The starting design was a 73-residue helical minibinder that rested its first and third helices against the PTS transporter subunit EIIB from Bacillales. All structures and binding outcomes described here were predicted by computation rather than measured.

Target sequence: MKYEQLAKDILKNVGGKENINSVFHCITRLRFKLKDENIANTKEIEKLDGVISVIKSGGQYQVVIGNHVPDVFSAVLE

Starting binder sequence: RKEEEKRELVEFIIRVIEEFLRQRRGERETRIARELLRRARRLLNSDFSEDDEELFRAALQLDDELMELFRER

Structure prediction before any mutation:
Amino acid sequence: MKYEQLAKDILKNVGGKENINSVFHCITRLRFKLKDENIANTKEIEKLDGVISVIKSGGQYQVVIGNHVPDVFSAVLE
Amino acid sequence: RKEEEKRELVEFIIRVIEEFLRQRRGERETRIARELLRRARRLLNSDFSEDDEELFRAALQLDDELMELFRER
Repeated sequence: MKYEQLAKDILKNVGGKENINSVFHCITRLRFKLKDENIANTKEIEKLDGVISVIKSGGQYQVVIGNHVPDVFSAVLE
Repeated sequence: RKEEEKRELVEFIIRVIEEFLRQRRGERETRIARELLRRARRLLNSDFSEDDEELFRAALQLDDELMELFRER
């Protein structure tokens, strides 16, 4: 499983870095604040190997990854 | 496949709480973490055949509560 490729696929499908105000992570999730959530292709993200689910809550676009979330988060920042 | 991933998510949360408790913590943090651990272990032992979505939602709630706990020092 390649975390760099997963991060690239997530970034592409949330509309690229230009659509991202900020990104954080919790224990199991990446949490994006997106400029426009309608740009994000949620169905494509949910199909990615390594993504368990996508949750839109509290003004955040959350991608549930599980125990590899810190590695994916680091790759997103690069 | 998703059912197994949700169970693995709960197992991961348990390991994180156990590691949190191995470190030196205050009494409030320890009490909160032990309650969260009890809840996570109960979820893991649940019958998932009817309640996969409930298990997943509960695991996400534990994730939120742990994140809040980590934010407090």

Binder residues Phe12, Val16, Leu66 and Phe70 gathered around Ile27 in a target loop, while Glu5, Leu9 and Phe56 met Ile52 on a target strand. Binder Leu60 lay against target Arg29 and Ile55. Nearby, binder Asp63 formed a salt bridge with target Arg29, and binder Asp64 paired with both Arg29 and Arg31. This design was the first baseline, and only a higher-ranking variant could replace it.

## Round 1

The variant p.Glu5His/p.Phe12Leu/p.Asp64Trp ranked lower and could not be placed reliably on the target. Binder Phe12 had covered target Ile27, Thr28, Gly66 and Asn67. Leucine offers less surface, and tryptophan cannot replace the salt bridges of Asp64, so either loss may have contributed.

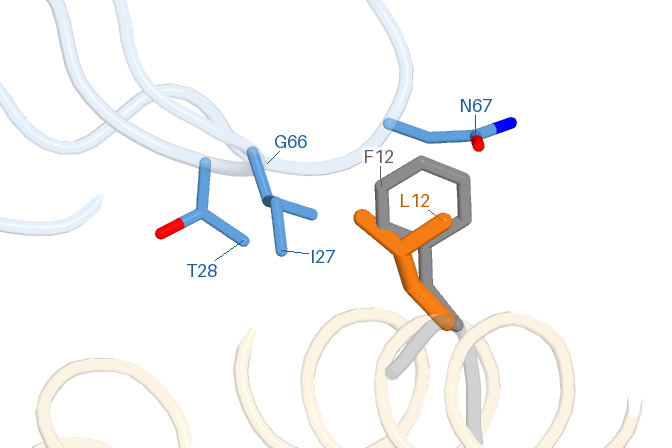
Binder p.Phe12Leu is shown with the old side chain in gray, the new one in orange, and target Ile27, Thr28, Gly66 and Asn67 in blue. Throughout, dashed lines are the polar contacts of just the one model drawn; the discussion ignores those that don't recur across predictions.

## Round 2

With p.Asn45Arg/p.Phe56Val, predicted binding was essentially unchanged, and the baseline stayed. Binder Phe56 had contacted target Ile52, Ser53 and Val64, whereas valine only grazed Ser53. Binder Lys2 lost its hydrogen bond, Met67 gained contact with target Ile27, and position 45 remained outside the interface. The aromatic ring appeared dispensable in this setting.

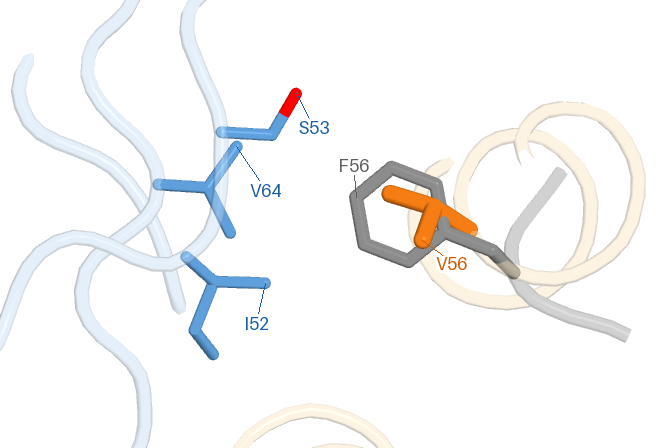
Binder p.Phe56Val is shown beside target Ile52, Ser53 and Val64.

## Round 3

The pair p.Val16Ser/p.Leu60Gln was predicted to impair binding. Binder Val16 had touched target Ile27, and Leu60 had rested on target Arg29 and Ile55. No dependable binding mode emerged, plausibly because polar side chains cover these nonpolar surfaces poorly.

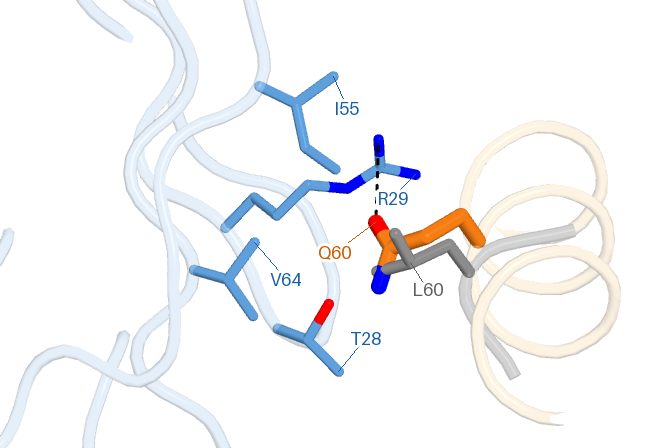
Binder p.Leu60Gln is shown with target Thr28, Arg29, Ile55 and Val64.

## Round 4

Introducing p.Val16Trp/p.Asp63Tyr was expected to hurt binding, and left the binder's placement uncertain. Besides its salt bridge, binder Asp63 had hydrogen-bonded to the backbone of target Ile27 and Thr28 and to the Thr28 side chain. Uncharged tyrosine probably could not sustain that network, and tryptophan may have crowded target Ile27.

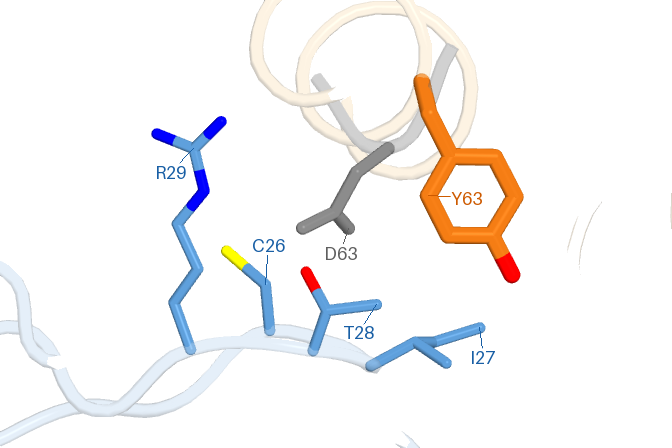
Binder p.Asp63Tyr is shown against target Cys26, Ile27, Thr28 and Arg29.

## Round 5

The variant p.Glu5Met/p.Ile13Leu/p.Met67Glu ranked higher and became the baseline. Binder Met5 kept the contact with target Ile52, and Glu67 that with target Cys26. Leu13 only brushed target Ile27 and Thr28, whereas isoleucine had packed against Thr28. Methionine may suit the nonpolar Ile52 better than glutamate, and the new acid may complement the target's arginines, but no mutation was tested alone.

Elsewhere, binder Lys2 shifted its hydrogen bonding from the backbone of target Ile52 to that of Glu46 and Val51. Binder Asp63 lost its contact with target Cys26 and its hydrogen bond to Ile27.

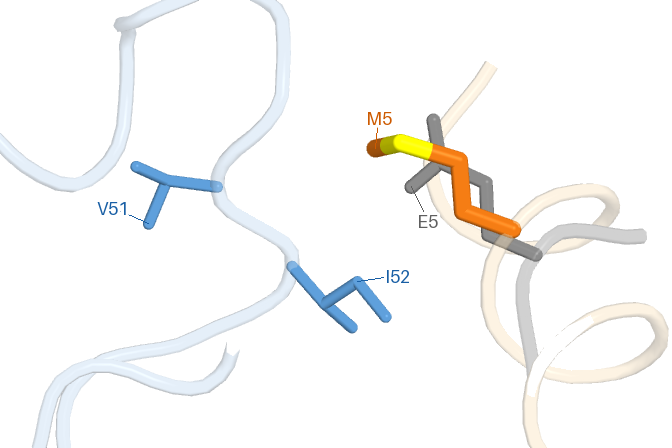
Binder p.Glu5Met is shown beside target Val51 and Ile52.

## Round 6

The pair p.Leu60Glu/p.Leu66Pro ranked far lower, with no reliable complex. Glutamate put a charge where leucine had met target Ile55. Proline replaced a contact with target Ile27 and, lacking a backbone amide hydrogen, may have disrupted the third helix.

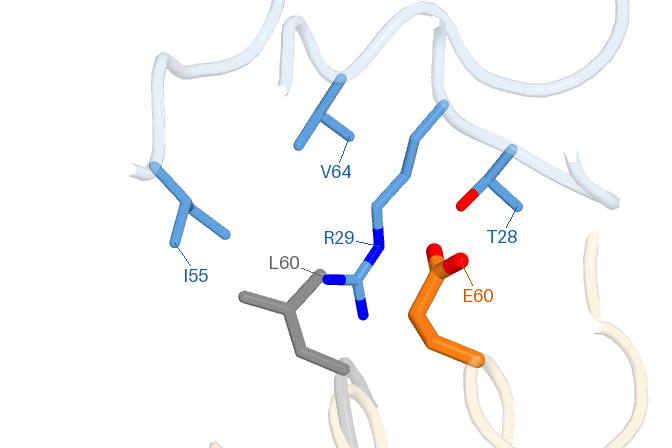
Binder p.Leu60Glu is overlaid on the earlier design's pose, with target Thr28, Arg29, Ile55 and Val64.

## Round 7

A weaker binder was expected from p.Phe56Asp/p.Asp64Tyr/p.Leu66Trp. The replaced residues had contacted target Ile52 and Ser53, both arginines, and Ile27, respectively. Their successors' contacts were unresolved, but a charge beside a nonpolar patch, lost salt bridges and excess bulk were all possible causes.

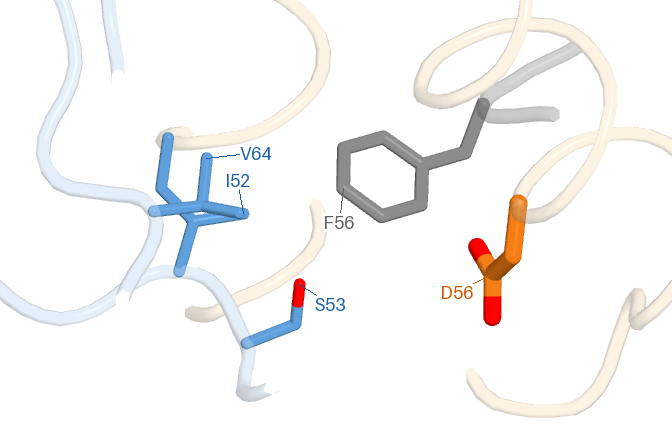
Binder p.Phe56Asp is shown with target Ile52, Ser53 and Val64.

## Round 8

The mutations p.Lys2Arg/p.Glu67Asn were predicted to impair binding and gave no trustworthy arrangement. Binder Lys2 had bonded to the backbone of target Glu46 and Val51, and Glu67 had touched target Cys26. Arginine may fit that backbone site less well, or the lost negative charge may have mattered.

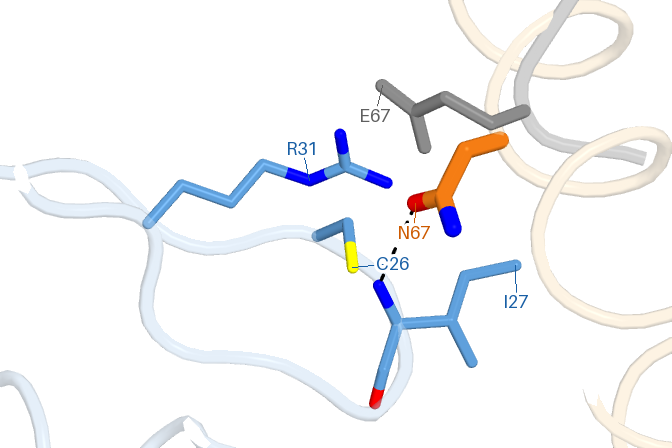
Binder p.Glu67Asn is shown near target Cys26, Ile27 and Arg31.

## Round 9

The variant p.Lys2Pro/p.Leu9Glu/p.Leu60Ile ranked far lower, and its position on the target was unclear. Proline lacks lysine's hydrogen-bonding amine, and glutamate brought charge to where Leu9 had met target Thr28 and Ile52. Either could explain the drop, so the subtler change at binder position 60 could not be judged.

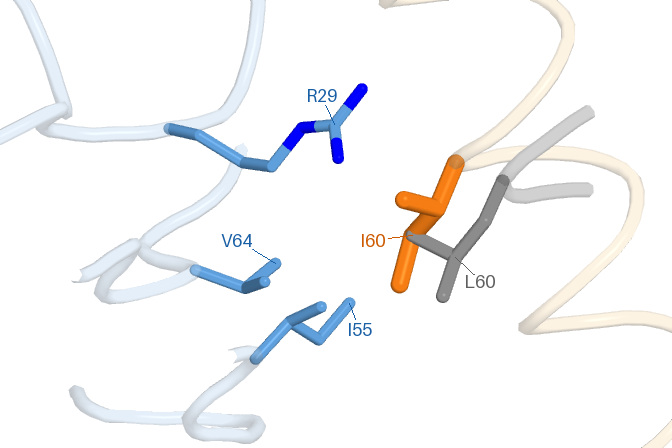
Binder p.Leu60Ile is shown with target Arg29, Ile55 and Val64.

## Round 10

Together, p.Lys2Gln/p.Phe12Met/p.Phe70Leu were expected to hurt binding. Binder Gln2 only skimmed the target, without lysine's hydrogen bonds. Met12 kept most of phenylalanine's contacts but lost target Thr28, and Leu70 still reached target Ile27. A new salt bridge between binder Glu67 and target Arg31 apparently did not compensate.

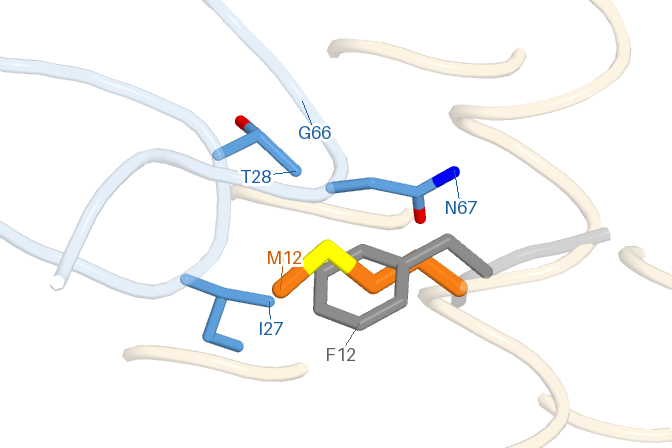
Binder p.Phe12Met is shown against target Ile27, Thr28, Gly66 and Asn67.

## Round 11

The pair p.Phe12His/p.Asp64Trp ranked lower, without a well-defined complex. Histidine kept a ring for the site beside target Ile27, but a smaller, more polar one. As in round 1, the simultaneous loss of the acid facing target Arg29 and Arg31 prevented separating the effects.

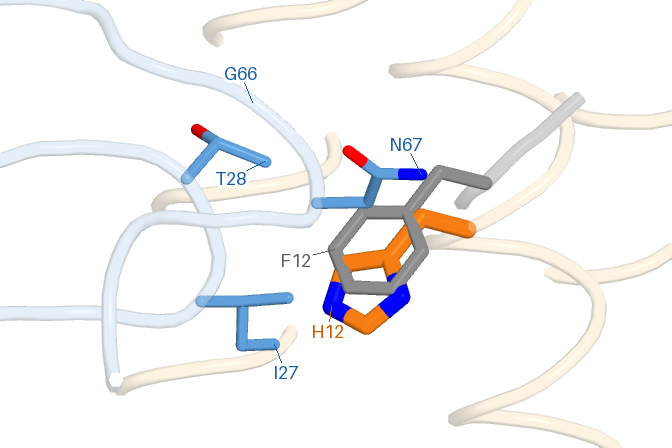
Binder p.Phe12His is shown with target Ile27, Thr28, Gly66 and Asn67.

## Round 12

The variant p.Leu60Asn/p.Phe70Ala was expected to be a weaker binder and had no reliable placement. Polar asparagine and small alanine probably withdrew nonpolar cover from target Ile55 and Ile27, respectively.

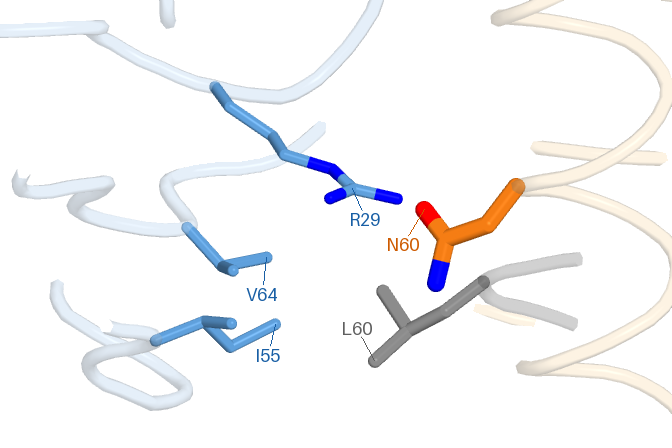
Binder p.Leu60Asn is overlaid on the earlier design's pose, with target Arg29, Ile55 and Val64.

## Round 13

Impaired binding was predicted for p.Leu9Trp/p.Phe12Leu/p.Glu67Asp, whose contacts could not be assigned. Tryptophan may have been too large for the space Leu9 occupied by target Thr28 and Ile52. The other replacements were smaller and may have fallen short of the target's loops.

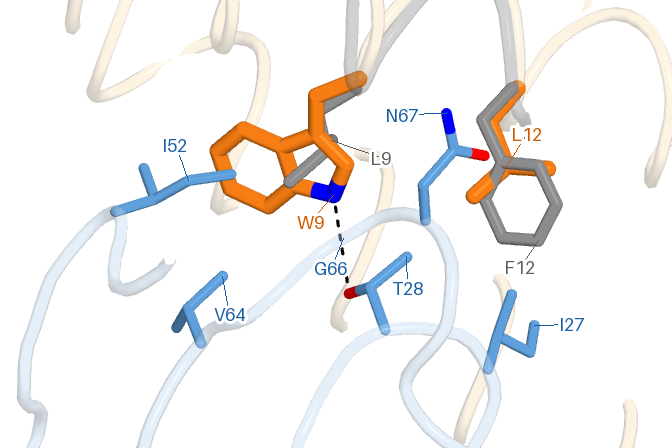
Binder p.Leu9Trp/p.Phe12Leu is shown with target Ile27, Thr28, Ile52, Val64, Gly66 and Asn67.

## Round 14

The pair p.Lys2Arg/p.Glu67Arg ranked far lower and yielded no dependable complex. It differed from the round 8 variant only at binder position 67, where glutamate had touched target Cys26. The larger drop with arginine than with asparagine suggested repulsion from nearby target Arg31.

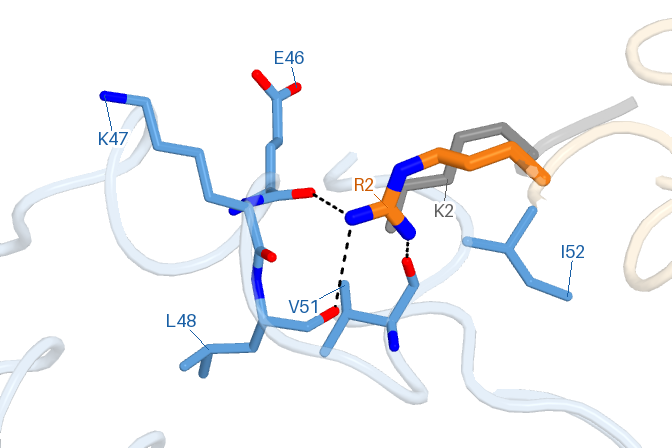
Binder p.Lys2Arg is shown beside target Glu46, Lys47, Leu48, Val51 and Ile52.

## Round 15

The mutations p.Glu29Ala/p.Asp63Glu were predicted to improve binding and were carried forward. Binder Glu63 kept aspartate's links to target Thr28 and Arg29, adding hydrogen bonds to the backbone of Ile27 and Thr28 and packing against Ile27 and Arg29. Binder Glu67 also bonded to the Ile27 backbone, while Phe12 lost contact with target Gly66. The longer acid probably reached the loop better, although binder Ala29, which made no steady contact, may also have contributed.

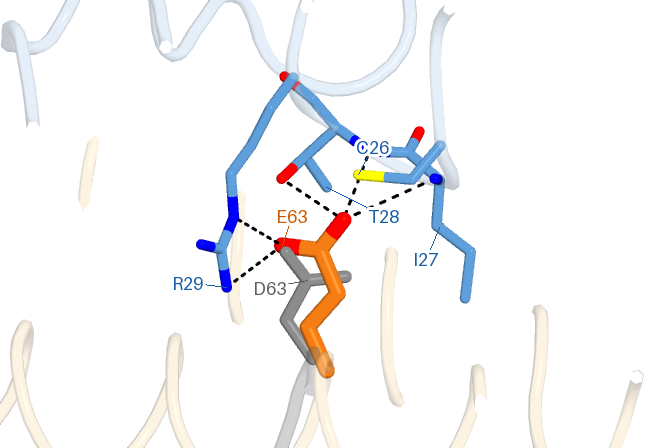
Binder p.Asp63Glu is shown against target Cys26, Ile27, Thr28 and Arg29.

## Round 16

The pair p.Glu3Val/p.Arg73Gln ranked higher and entered the baseline. Neither position engaged the target steadily before or after, and binder Glu63 lost its hydrogen bond to target Ile27. The contacts did not explain the gain.

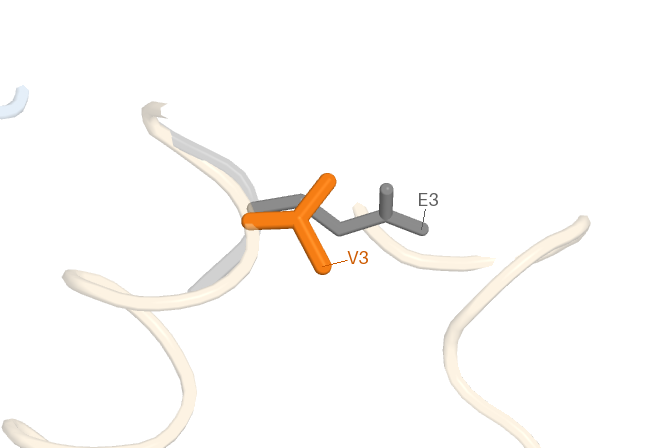
Binder p.Glu3Val is shown with no target residue close enough to draw.

## Round 17

Adding p.Gly26Ser/p.Glu50Arg/p.Glu54Arg was expected to help binding, and all three were retained. None of these positions, old or new, made lasting target contact. Serine may have stiffened a binder loop, and the arginines changed the third helix's charge, but any benefit was presumably indirect.

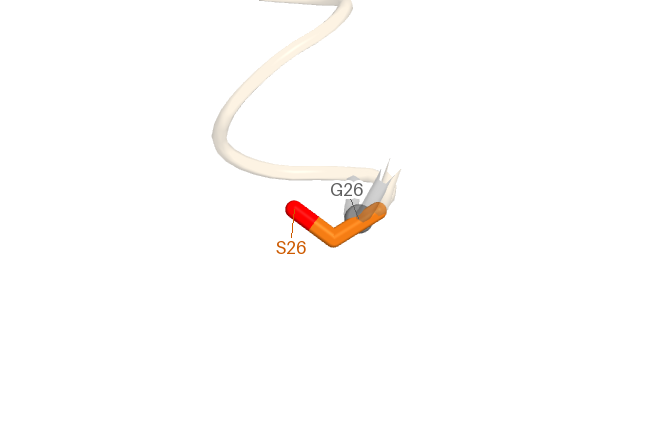
Binder p.Gly26Ser is shown with no target residue in drawing range.

## Round 18

A stronger binder was expected from p.Glu35Gly/p.Leu55Ile, which became the baseline. Both helical positions stayed out of the interface, so the contacts offered no explanation, and glycine ordinarily destabilizes a helix.

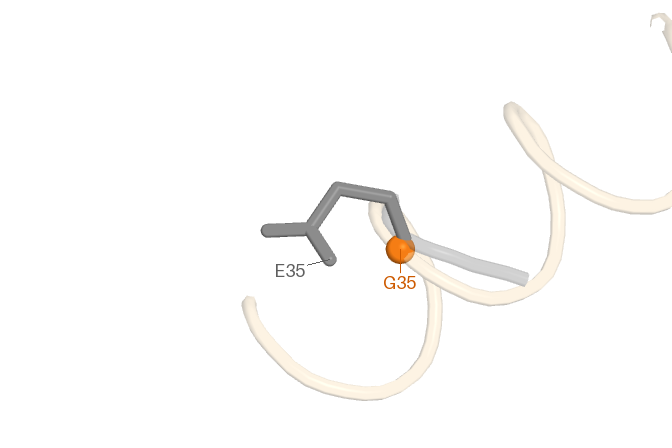
Binder p.Glu35Gly is shown with no target residue near enough to include.

## The resulting design

The round 18 variant was the best overall and ranked far higher than the start, with a confidently predicted interface. It combined the mutations of rounds 5, 15, 16, 17 and 18.

Final binder sequence: RKVEMKRELVEFLIRVIEEFLRQRRSERATRIARGLLRRARRLLNSDFSRDDERIFRAALQLEDELEELFREQ

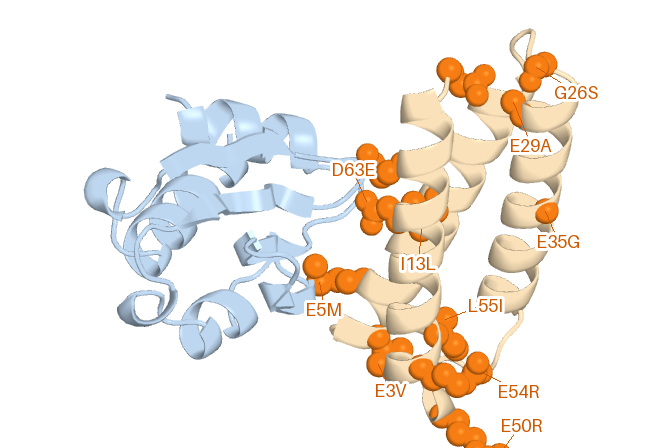
The final complex is shown with the target in pale blue, the binder in pale orange, and side chains that differ from the start as orange spheres.

The predictions favored nonpolar cover over two parts of the target. Binder Phe12, Val16, Leu66 and Phe70 surrounded target Ile27, while binder Met5, Leu9, Phe56 and Leu60 covered the target strand surface of Ile52, Ile55 and Val64. At the edge, binder Lys6 leaned on target Ile52, and Lys2 bonded to the backbone of target Glu46, Leu48 and Val51. Valine was tolerated at binder position 56, but every variant replacing Lys2, Phe12 or Leu60 ranked lower, always alongside other mutations.

The predictions also favored acids along the binder's third helix: Glu63 for target Thr28 and Arg29, Asp64 for both target arginines, and Glu67 beside target Cys26 and Ile27. They argued against positive charge at binder position 67 and, less separably, against polar residues at 9, 16 or 60, aromatics at 63 or 64, tryptophan at the aliphatic contacts, and proline in the contacting helices.